# A helical minibinder against a grapevine glutaredoxin domain protein

This site on the glutaredoxin domain-containing protein from Vitis asks a binder to handle two kinds of chemistry at once. The target offers a greasy N-terminal helix, then a surface where aromatic rings lie among acidic and basic side chains. A partner has to cover the nonpolar parts while accommodating the charges beside them. Ours is a 91-residue minibinder with two helices. All structures and binding outcomes here are computed predictions, and none has been measured.

Target sequence: MKCGITLTLFVLTASLCLPSSAAADHSSSDAAADFVKKTISSHKIAIFSKSYCPYCKRAKAVFKELNQVPYVVELDQREDGWNIQDALSGMVGRRTVPQVFINGKHIGGSDDTVEAYQSGDLAKLLGIAEEDSDDL

Starting binder: DFYLIIQIILLIIIHIHYKIQKKAIKRKMKRKLRKLRKEYKSEMKQAESEEMRRKIREDNRRNYRKIRRKARMALKALKIQYILHVILVLA

Co-folded model of the target and the binder:
């Protein structure tokens, strides 16, 4: 006789325990974080960039001078670019672009990349400054 | 009647849950829009050409529409869920 109320309570309890909107947001945020981690670990040089940003163009030019081809993620050209930028900011502490990674190590932005290039540290990280060590 | 009291309590719970979730969705959207506006202003300050300003405006408009669309779809889904829960309690 009262099975409808019992079924109603069970279904309602299950529905209220499943915040589908919040779960969808967490799943999308987790996917962006996984993409960032995978991109950093899968590529020797990874640059998170916006196609119109002059600082991003400067950072890319550094690798061109070293005859290196970075893997570039253009956040302004992706549907999930905003989410990727949010996930990246959680890892590096700011939303600014560019963000440069070499061999999984965060180098920093444009200024950090240029400084590492000028000091020779970038060439060492990339394994292209081996001439002096092999003369012995 | 015991079952009528249970129905009234469930309707109150469903309504309160709806109001709380609705407010949370709107607050989340407003936070994202503030972040977008701050980033837009920063990028426009650094812009050196009209072509670059145009691309910044285009990227900002696209993200603005995405943020609002996502919030609108979440509110729509929440309203449908609310209506279904009310119907279920009254059955």
């Amino acid at each position: 006789m009262k099975c409808g109320i019992t079924l109603t309570l069970f279904v309602l309890t299950a529905s209220l325990c499943l915040p589908s909107s919040a779960a969808a947001d967490h799943s999308s945020s987790d996917a962006a974080a996984d993409f960032v981690k995978k991109t950093i670990s899968s590529h020797k040089i990874a640059i998170f960039s916006k196609s119109y940003c002059p600082y991003c163009k400067r950072a890319k030019a550094v690798f061109k001078e070293l005859n290196q081809v970075p893997y570039v993620v253009e956040l302004d050209q992706r549907e999930d670019g905003w989410n990727i930028q949010d996930a990246l900011s959680g890892m590096v502490g700011r939303r600014t672009v560019p963000q440069v990674f070499i061999n999984g190590k965060h180098i920093g932005g444009s200024d950090d990349t240029v400084e590492a290039y000028q000091s020779g540290d970038l060439a060492k990280l990339l394994g292209i400054a081996e001439e002096d060590s092999d003369d012995l | 009647d015991f079952y009528l009291i249970i129905q009234i309590i469930l309707l109150i719970i469903i309504h309160i849950h709806y109001k709380i979730q609705k407010k949370a969705i709107k607050r989340k959207m407003k936070r994202k829009l503030r972040k977008l506006r701050k980033e837009y202003k920063s990028e426009m300050k650094q812009a050196e050409s009209e072509e670059m300003r145009r691309k910044i405006r285009e990227d900002n408009r696209r993200n603005y529409r995405k943020i609002r669309r996502k919030a609108r779809m979440a509110l729509k889904a929440l309203k449908i869920q609310y209506i279904l829960h009310v119907i279920l309690v009254l059955a």

Each variant is built on the incumbent, the best design so far, and compared with it. Target residues are marked as such, and all others belong to the binder.

## Around target Lys50 and Arg95

We begin with p.Glu39Arg and p.Arg62Lys. Glu39, on the first helix, forms salt bridges with target Lys50 and Arg95 and a hydrogen bond to target Gln85. Arg62, on the second, hydrogen-bonds to the backbone of target Asp76. The variant is predicted to engage the target far less strongly than the starting design, and no reliable pose emerges. Placing a cation between basic side chains is the likely problem, although Lys62 may contribute.

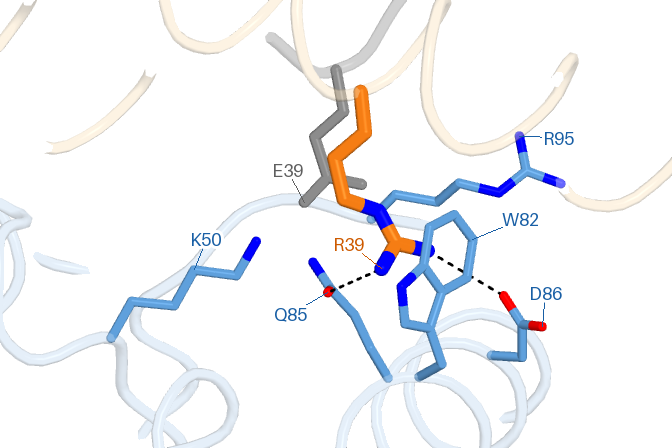
The p.Glu39Arg replacement near target Lys50, Gln85 and Arg95, with the old side chain gray, the new one orange and target residues blue. Each close-up shows one of several predicted models, with close polar atoms joined by dashes; a bond that most other predictions lack is treated as absent in the text.

Next come p.Leu36Phe and p.Glu43Gln, both on the first helix. Leu36 rests on target Trp82, while Glu43 pairs with target Lys50 and both packs against and hydrogen-bonds to target Tyr52. In the prediction, the pair appears highly detrimental to binding. The complex is too uncertain to read contacts from, so either the lost charge or the bulkier ring could be responsible.

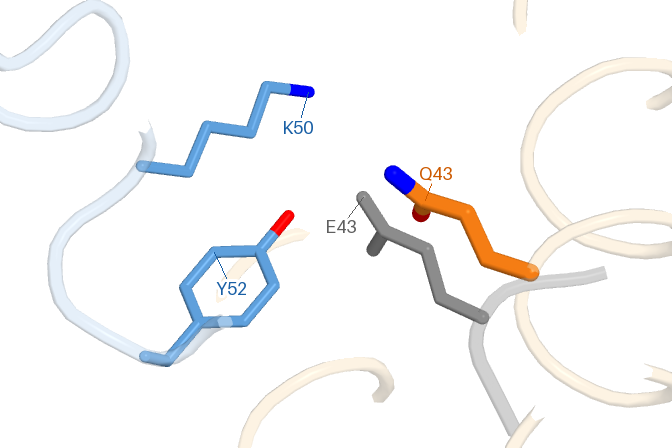
The p.Glu43Gln replacement beside target Lys50 and Tyr52.

## The target's N-terminal helix

With p.His17Tyr and p.Leu88His we move to the greasy end, where His17 lies against target Leu16 and Leu88 against target Thr8, Val11 and Leu12. Predicted binding strength seems about level with the incumbent's, and neither replacement is kept. Neither new side chain holds a steady contact, and Val89 loses target Leu12. The contacts do not explain why this costs so little.

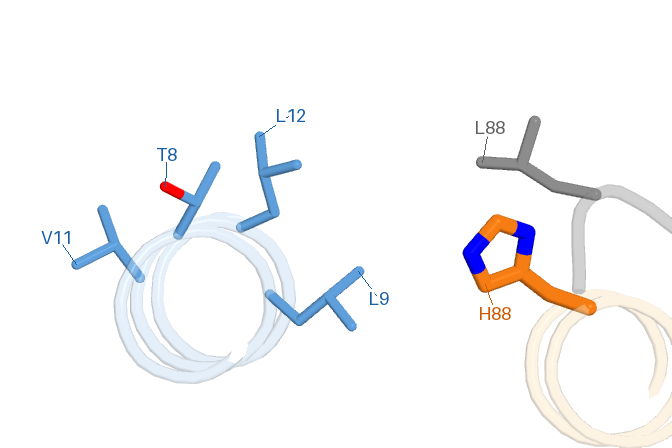
The p.Leu88His replacement near target Thr8, Val11 and Leu12.

## The target's Tyr52 loop and its surroundings

On the second helix, p.Asp59Asn comes with p.Arg68Lys. Asp59 pairs with target Lys50, hydrogen-bonds to target Tyr52 and packs against target Tyr52 and Asp76, whereas Arg68 has no regular partner. Binding-wise, the variant is predicted to be improved, and it becomes the incumbent. Asn59 keeps the hydrogen bond and the contact with target Asp76, giving up the salt bridge and ring packing, while Lys68 stays clear of the target. An amide seems sufficient here, but the contacts show no obvious source for the gain.

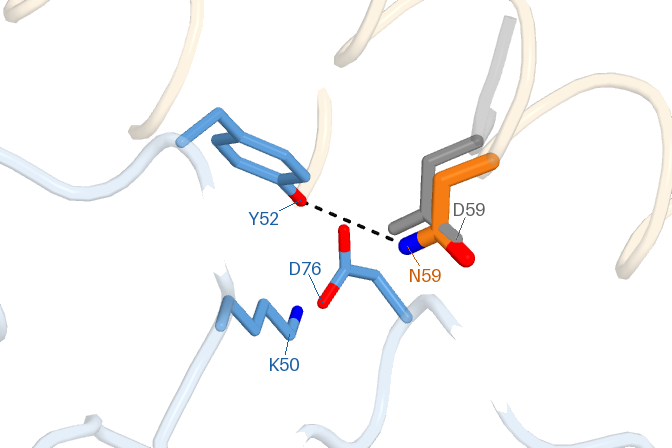
The p.Asp59Asn replacement among target Lys50, Tyr52 and Asp76.

Now take p.Glu39Asn with p.Leu88Val. Glu39 still reaches target Lys50, Gln85 and Arg95, and Leu88 sits on target Thr8 and Val11. Introducing the pair is expected to lower binding sharply, and it yields no trustworthy pose. Since position 88 has already tolerated histidine, I suspect Asn39, which lacks both the charge and the reach of glutamate.

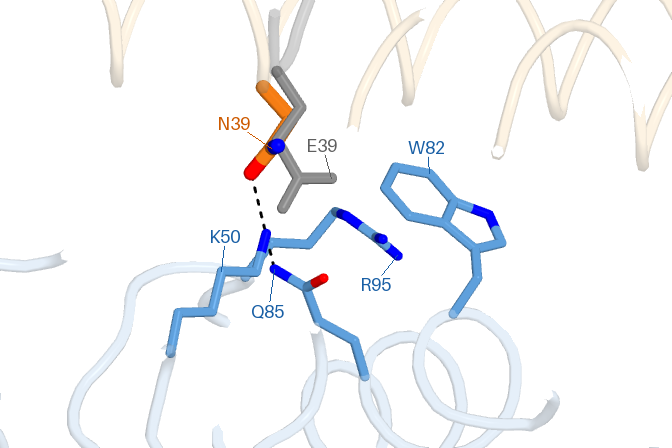
The p.Glu39Asn replacement near target Lys50, Gln85 and Arg95.

The replacements p.Lys28Thr and p.Ile56Leu alter a lysine that pairs with target Asp25 and an isoleucine that leans on target Tyr52. The modelled variant engages the target less strongly than the incumbent. Leu56 still meets the ring, as Asn59 now does, and Glu48 picks up target Pro54, but Thr28 only grazes target Asp25. The missing salt bridge or the different branching at position 56 could account for the loss.

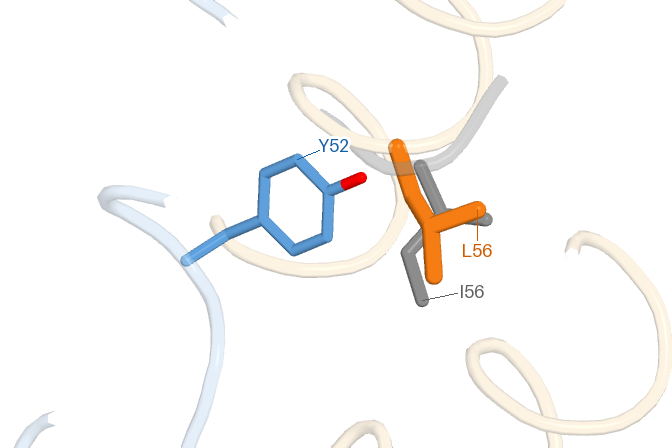
The p.Ile56Leu replacement against target Tyr52.

## Around target Trp82

Consider p.Lys35Ile with p.Lys70Asn. Lys35 lies on target Trp82 and pairs with target Asp86, but also sits near the positive charge of target Arg95. Lys70 merely brushes target Asp25 and Ser28. The combination appears beneficial to predicted binding, and both replacements are carried forward. Ile35 packs against target Trp82 and Arg95, and Asn70 has no persistent contact. Isoleucine plausibly keeps the ring covered while relieving repulsion, though its effect is not isolated.

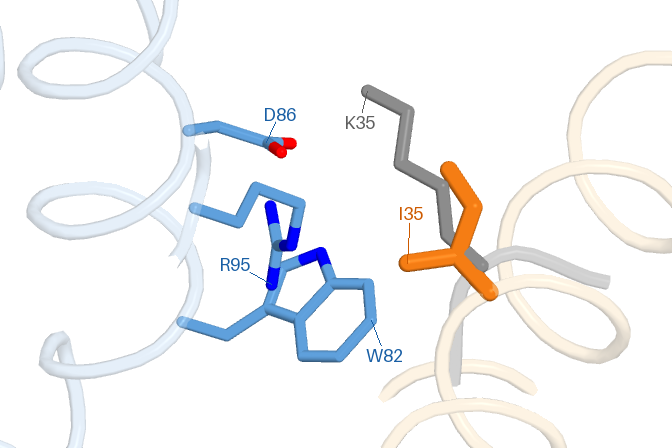
The p.Lys35Ile replacement beside target Trp82, Asp86 and Arg95.

In the variant with p.Tyr3Gln and p.Glu39Trp, the outgoing tyrosine touches target Lys2 and Ile5, and the glutamate bonds to target Gln85 and Arg95. Computed binding strength seems far lower than the incumbent's. The binder cannot be placed with confidence. A large neutral indole is probably a poor substitute for a carboxylate facing arginine, although Gln3 may share the blame.

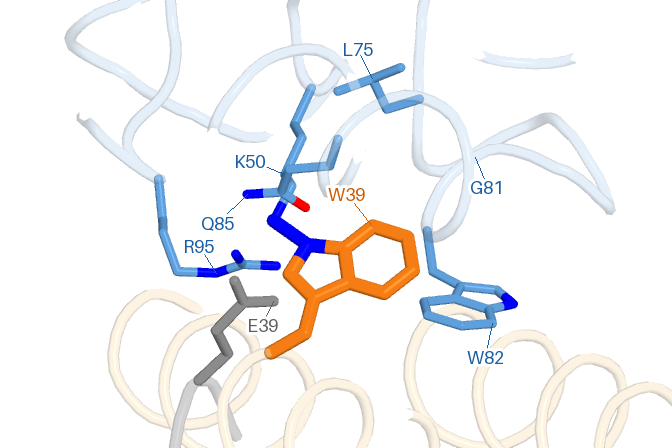
The p.Glu39Trp replacement among target Lys50, Trp82, Gln85 and Arg95.

Then come p.Leu36Asn and p.Lys66Val, one on each helix. Leu36 contacts target Trp82, and Lys66 hydrogen-bonds to the backbone of target Glu79. In terms of predicted binding, the variant is improved, and it takes over as incumbent. Asn36 and Val66 both lie against target Trp82. Elsewhere, Lys32 pairs with target Asp86, Arg62 packs against target Glu79 and Arg65 forms a salt bridge to it, while Glu39 lets go of target Gln85. Extra cover for the indole and the rearranged charge pairs may together explain the gain.

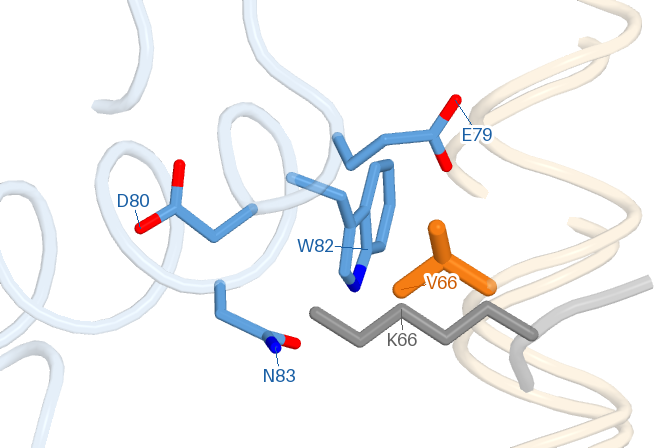
The p.Lys66Val replacement near target Glu79, Trp82 and Asn83.

## The edges of the interface

Near the binder's N-terminus, p.Tyr3Glu changes a residue resting on target Ile5, and the accompanying p.Arg53Ile changes one with no stable contact. Introducing them is predicted to leave binding essentially intact, so the incumbent stays. Glu3 still touches target Ile5, Ile53 remains unengaged, and Gln81 gains target Ser20. Position 3 apparently does not need a ring.

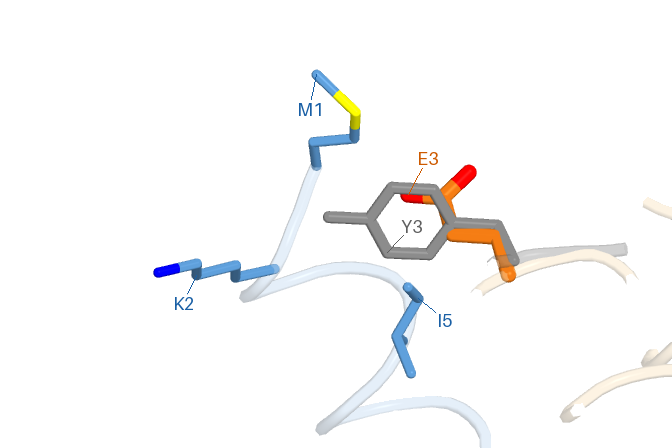
The p.Tyr3Glu replacement near target Met1, Lys2 and Ile5.

The pair p.Asp1Ser and p.Ala24Leu affects the tip of the chain and the first helix, where neither original residue holds the target. This variant is expected to engage about as strongly as the incumbent and is set aside. The new side chains find no partners either, which probably explains the indifference, although Leu88 slips off target Thr8.

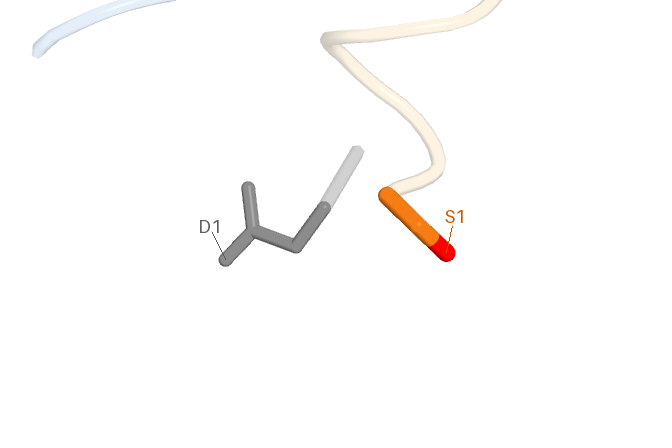
The p.Asp1Ser replacement, with no target residue near enough to draw.

With p.Gln46Met and p.Glu58Lys, late in the first helix and early in the second, we again start from residues without lasting target contacts. The pair appears inconsequential for modelled binding and is not kept. Met46 reaches target Tyr55, while Lys58 finds nothing. The added contact may be too peripheral to matter.

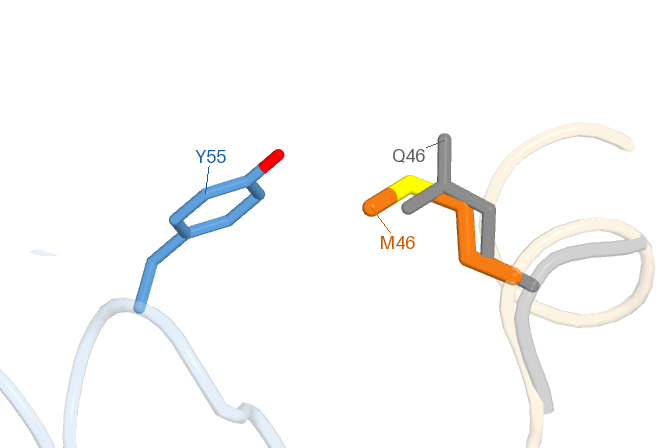
The p.Gln46Met replacement beside target Tyr55.

## The charged groups flanking the aromatic rings

Back in the centre, p.Glu39Val is paired with p.Ile56Met. Glu39 now lies along target Arg95 and forms a salt bridge with it, and Ile56 sits on target Tyr52. Predicted binding strength seems much lower than the incumbent's. Met56 preserves the ring contact and Gln81 gains target Ser20, but Val39 loses the arginine and scarcely reaches target Lys50. The missing carboxylate is again the likeliest cause.

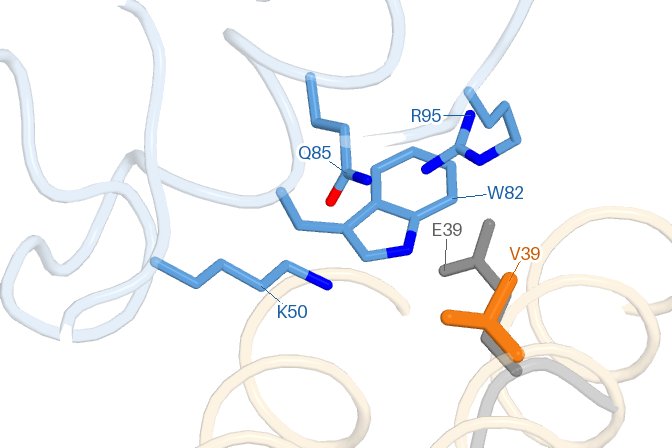
The p.Glu39Val replacement near target Lys50, Gln85 and Arg95.

Next, p.Ile14Val shortens a side chain on target Leu12, and p.Asn59Asp restores the original acid where the amide contacts target Tyr52 and Asp76. Binding-wise, the variant is predicted to be practically unchanged, and the incumbent stands. Val14 keeps its contact, and Asp59 recovers both the salt bridge to target Lys50 and the packing against target Tyr52. That bridge may only just repay the cost of taking a charge out of water.

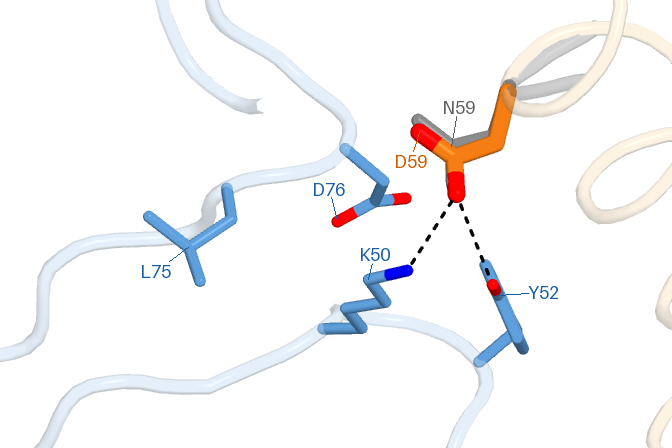
The p.Asn59Asp replacement among target Lys50, Tyr52 and Asp76.

The replacements p.Glu39Thr and p.Arg65Tyr alter the salt-bridge partners of target Arg95 and Glu79, respectively. Introducing both is expected to lower binding. Thr39 only skims target Lys50 and Tyr65 has no settled contact, although Ile25 gains target Ser21. Lost charge pairing is a reasonable explanation, but the contacts do not say why the drop is milder than in the other position 39 variants.

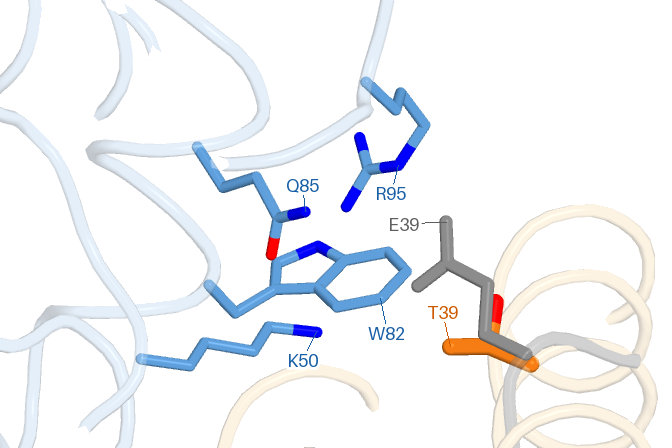
The p.Glu39Thr replacement near target Lys50, Gln85 and Arg95.

Along the first helix we have p.Lys28Leu and p.Lys32Arg. Lys28 pairs with target Asp25, while Lys32 pairs with target Asp86 and lies on target Trp82. The variant is predicted to engage about as strongly as the incumbent and is not adopted. Leu28 hardly meets target Asp25, but Arg32 bridges target Asp25 and Asp86 while staying on the indole. Its broad guanidinium group may compensate for the lost lysine.

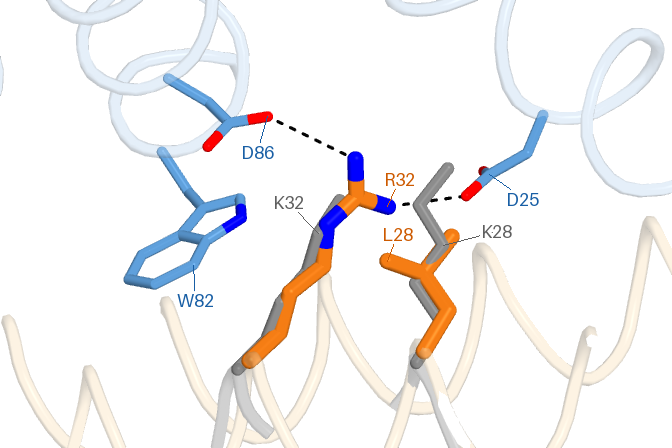
The p.Lys32Arg and p.Lys28Leu replacements near target Asp25, Trp82 and Asp86.

A charge reversal, p.Glu43Arg, comes with p.Leu78Gln. Glu43 bonds to target Lys50 and Tyr52, and Leu78 makes glancing contact with target Ser21. The pair appears detrimental to computed binding. Arg43 still packs against the tyrosine but has neither the hydrogen bond nor the salt bridge, whereas Gln78 behaves much as leucine does. That points to position 43 as the probable cause.

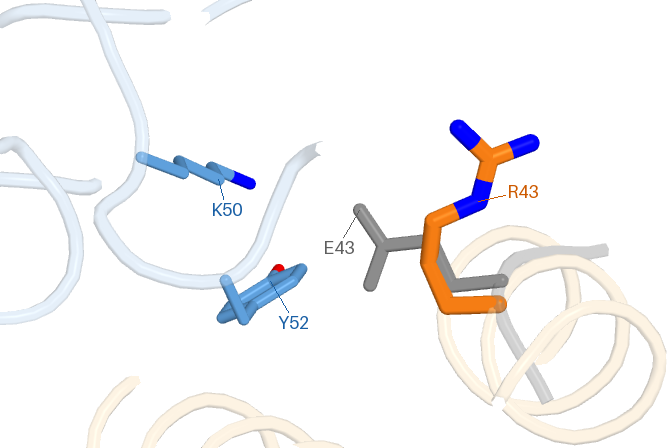
The p.Glu43Arg replacement beside target Lys50 and Tyr52.

Here p.Asn59Asp returns alongside p.Ala77Asn. Asn59 hydrogen-bonds to target Tyr52 and rests on target Asp76, and Ala77 just reaches target Ala24. Predicted binding strength seems level with the incumbent's, so neither is retained. Asp59 adds the salt bridge to target Lys50, and Asn77 settles against target Ala24. Acid and amide again look roughly interchangeable at position 59, which cautions against crediting Asn59 alone for the earlier gain.

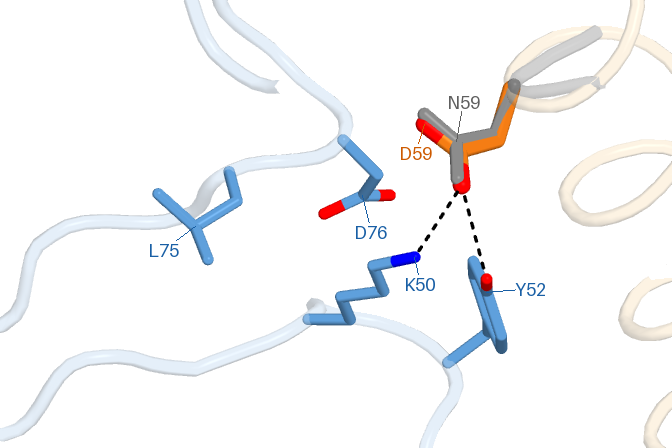
The p.Asn59Asp replacement with target Lys50, Tyr52, Leu75 and Asp76.

## The interface as a whole

The best design carries p.Lys35Ile, p.Leu36Asn, p.Asp59Asn, p.Lys66Val, p.Arg68Lys and p.Lys70Asn. It is predicted to bind far better than the starting design, with a confidently modelled interface.

Final binder: DFYLIIQIILLIIIHIHYKIQKKAIKRKMKRKLRINRKEYKSEMKQAESEEMRRKIRENNRRNYRVIKRNARMALKALKIQYILHVILVLA

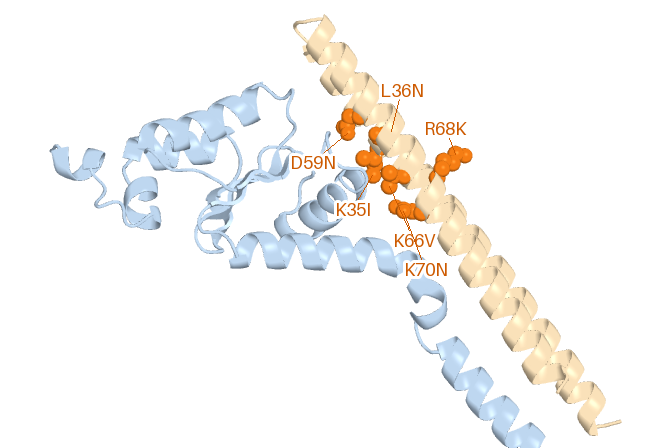
The final complex, with the target pale blue, the binder pale orange and side chains that differ from the start as orange spheres.

The predictions most consistently favor glutamate at position 39, facing target Arg95, and at position 43, facing target Lys50 and Tyr52. Every variant that replaces either fares worse, though always with a second replacement present. Around target Trp82, they favor compact nonpolar side chains at 35 and 66, in company with Asn36, Asn63 and Ile67. Target Tyr52 is covered by Met52, Lys55 and Ile56, with a hydrogen bond from either asparagine or aspartate at 59.

The favored design also meets the target's acids with bases: Lys28 and Lys32 for target Asp25 and Asp86, and Arg62, Arg65 and Arg69 for target Glu79. Along the target's N-terminal helix, Tyr3, Leu10, Ile14, His17, His85 and Leu88 supply the packing, and the positions varied there seem comparatively forgiving. Extra peripheral contacts bring little predicted benefit. On this evidence, keep the aromatic rings covered, avoid placing positive charge beside target Lys50 or Arg95, and avoid neutralizing the glutamates that face them.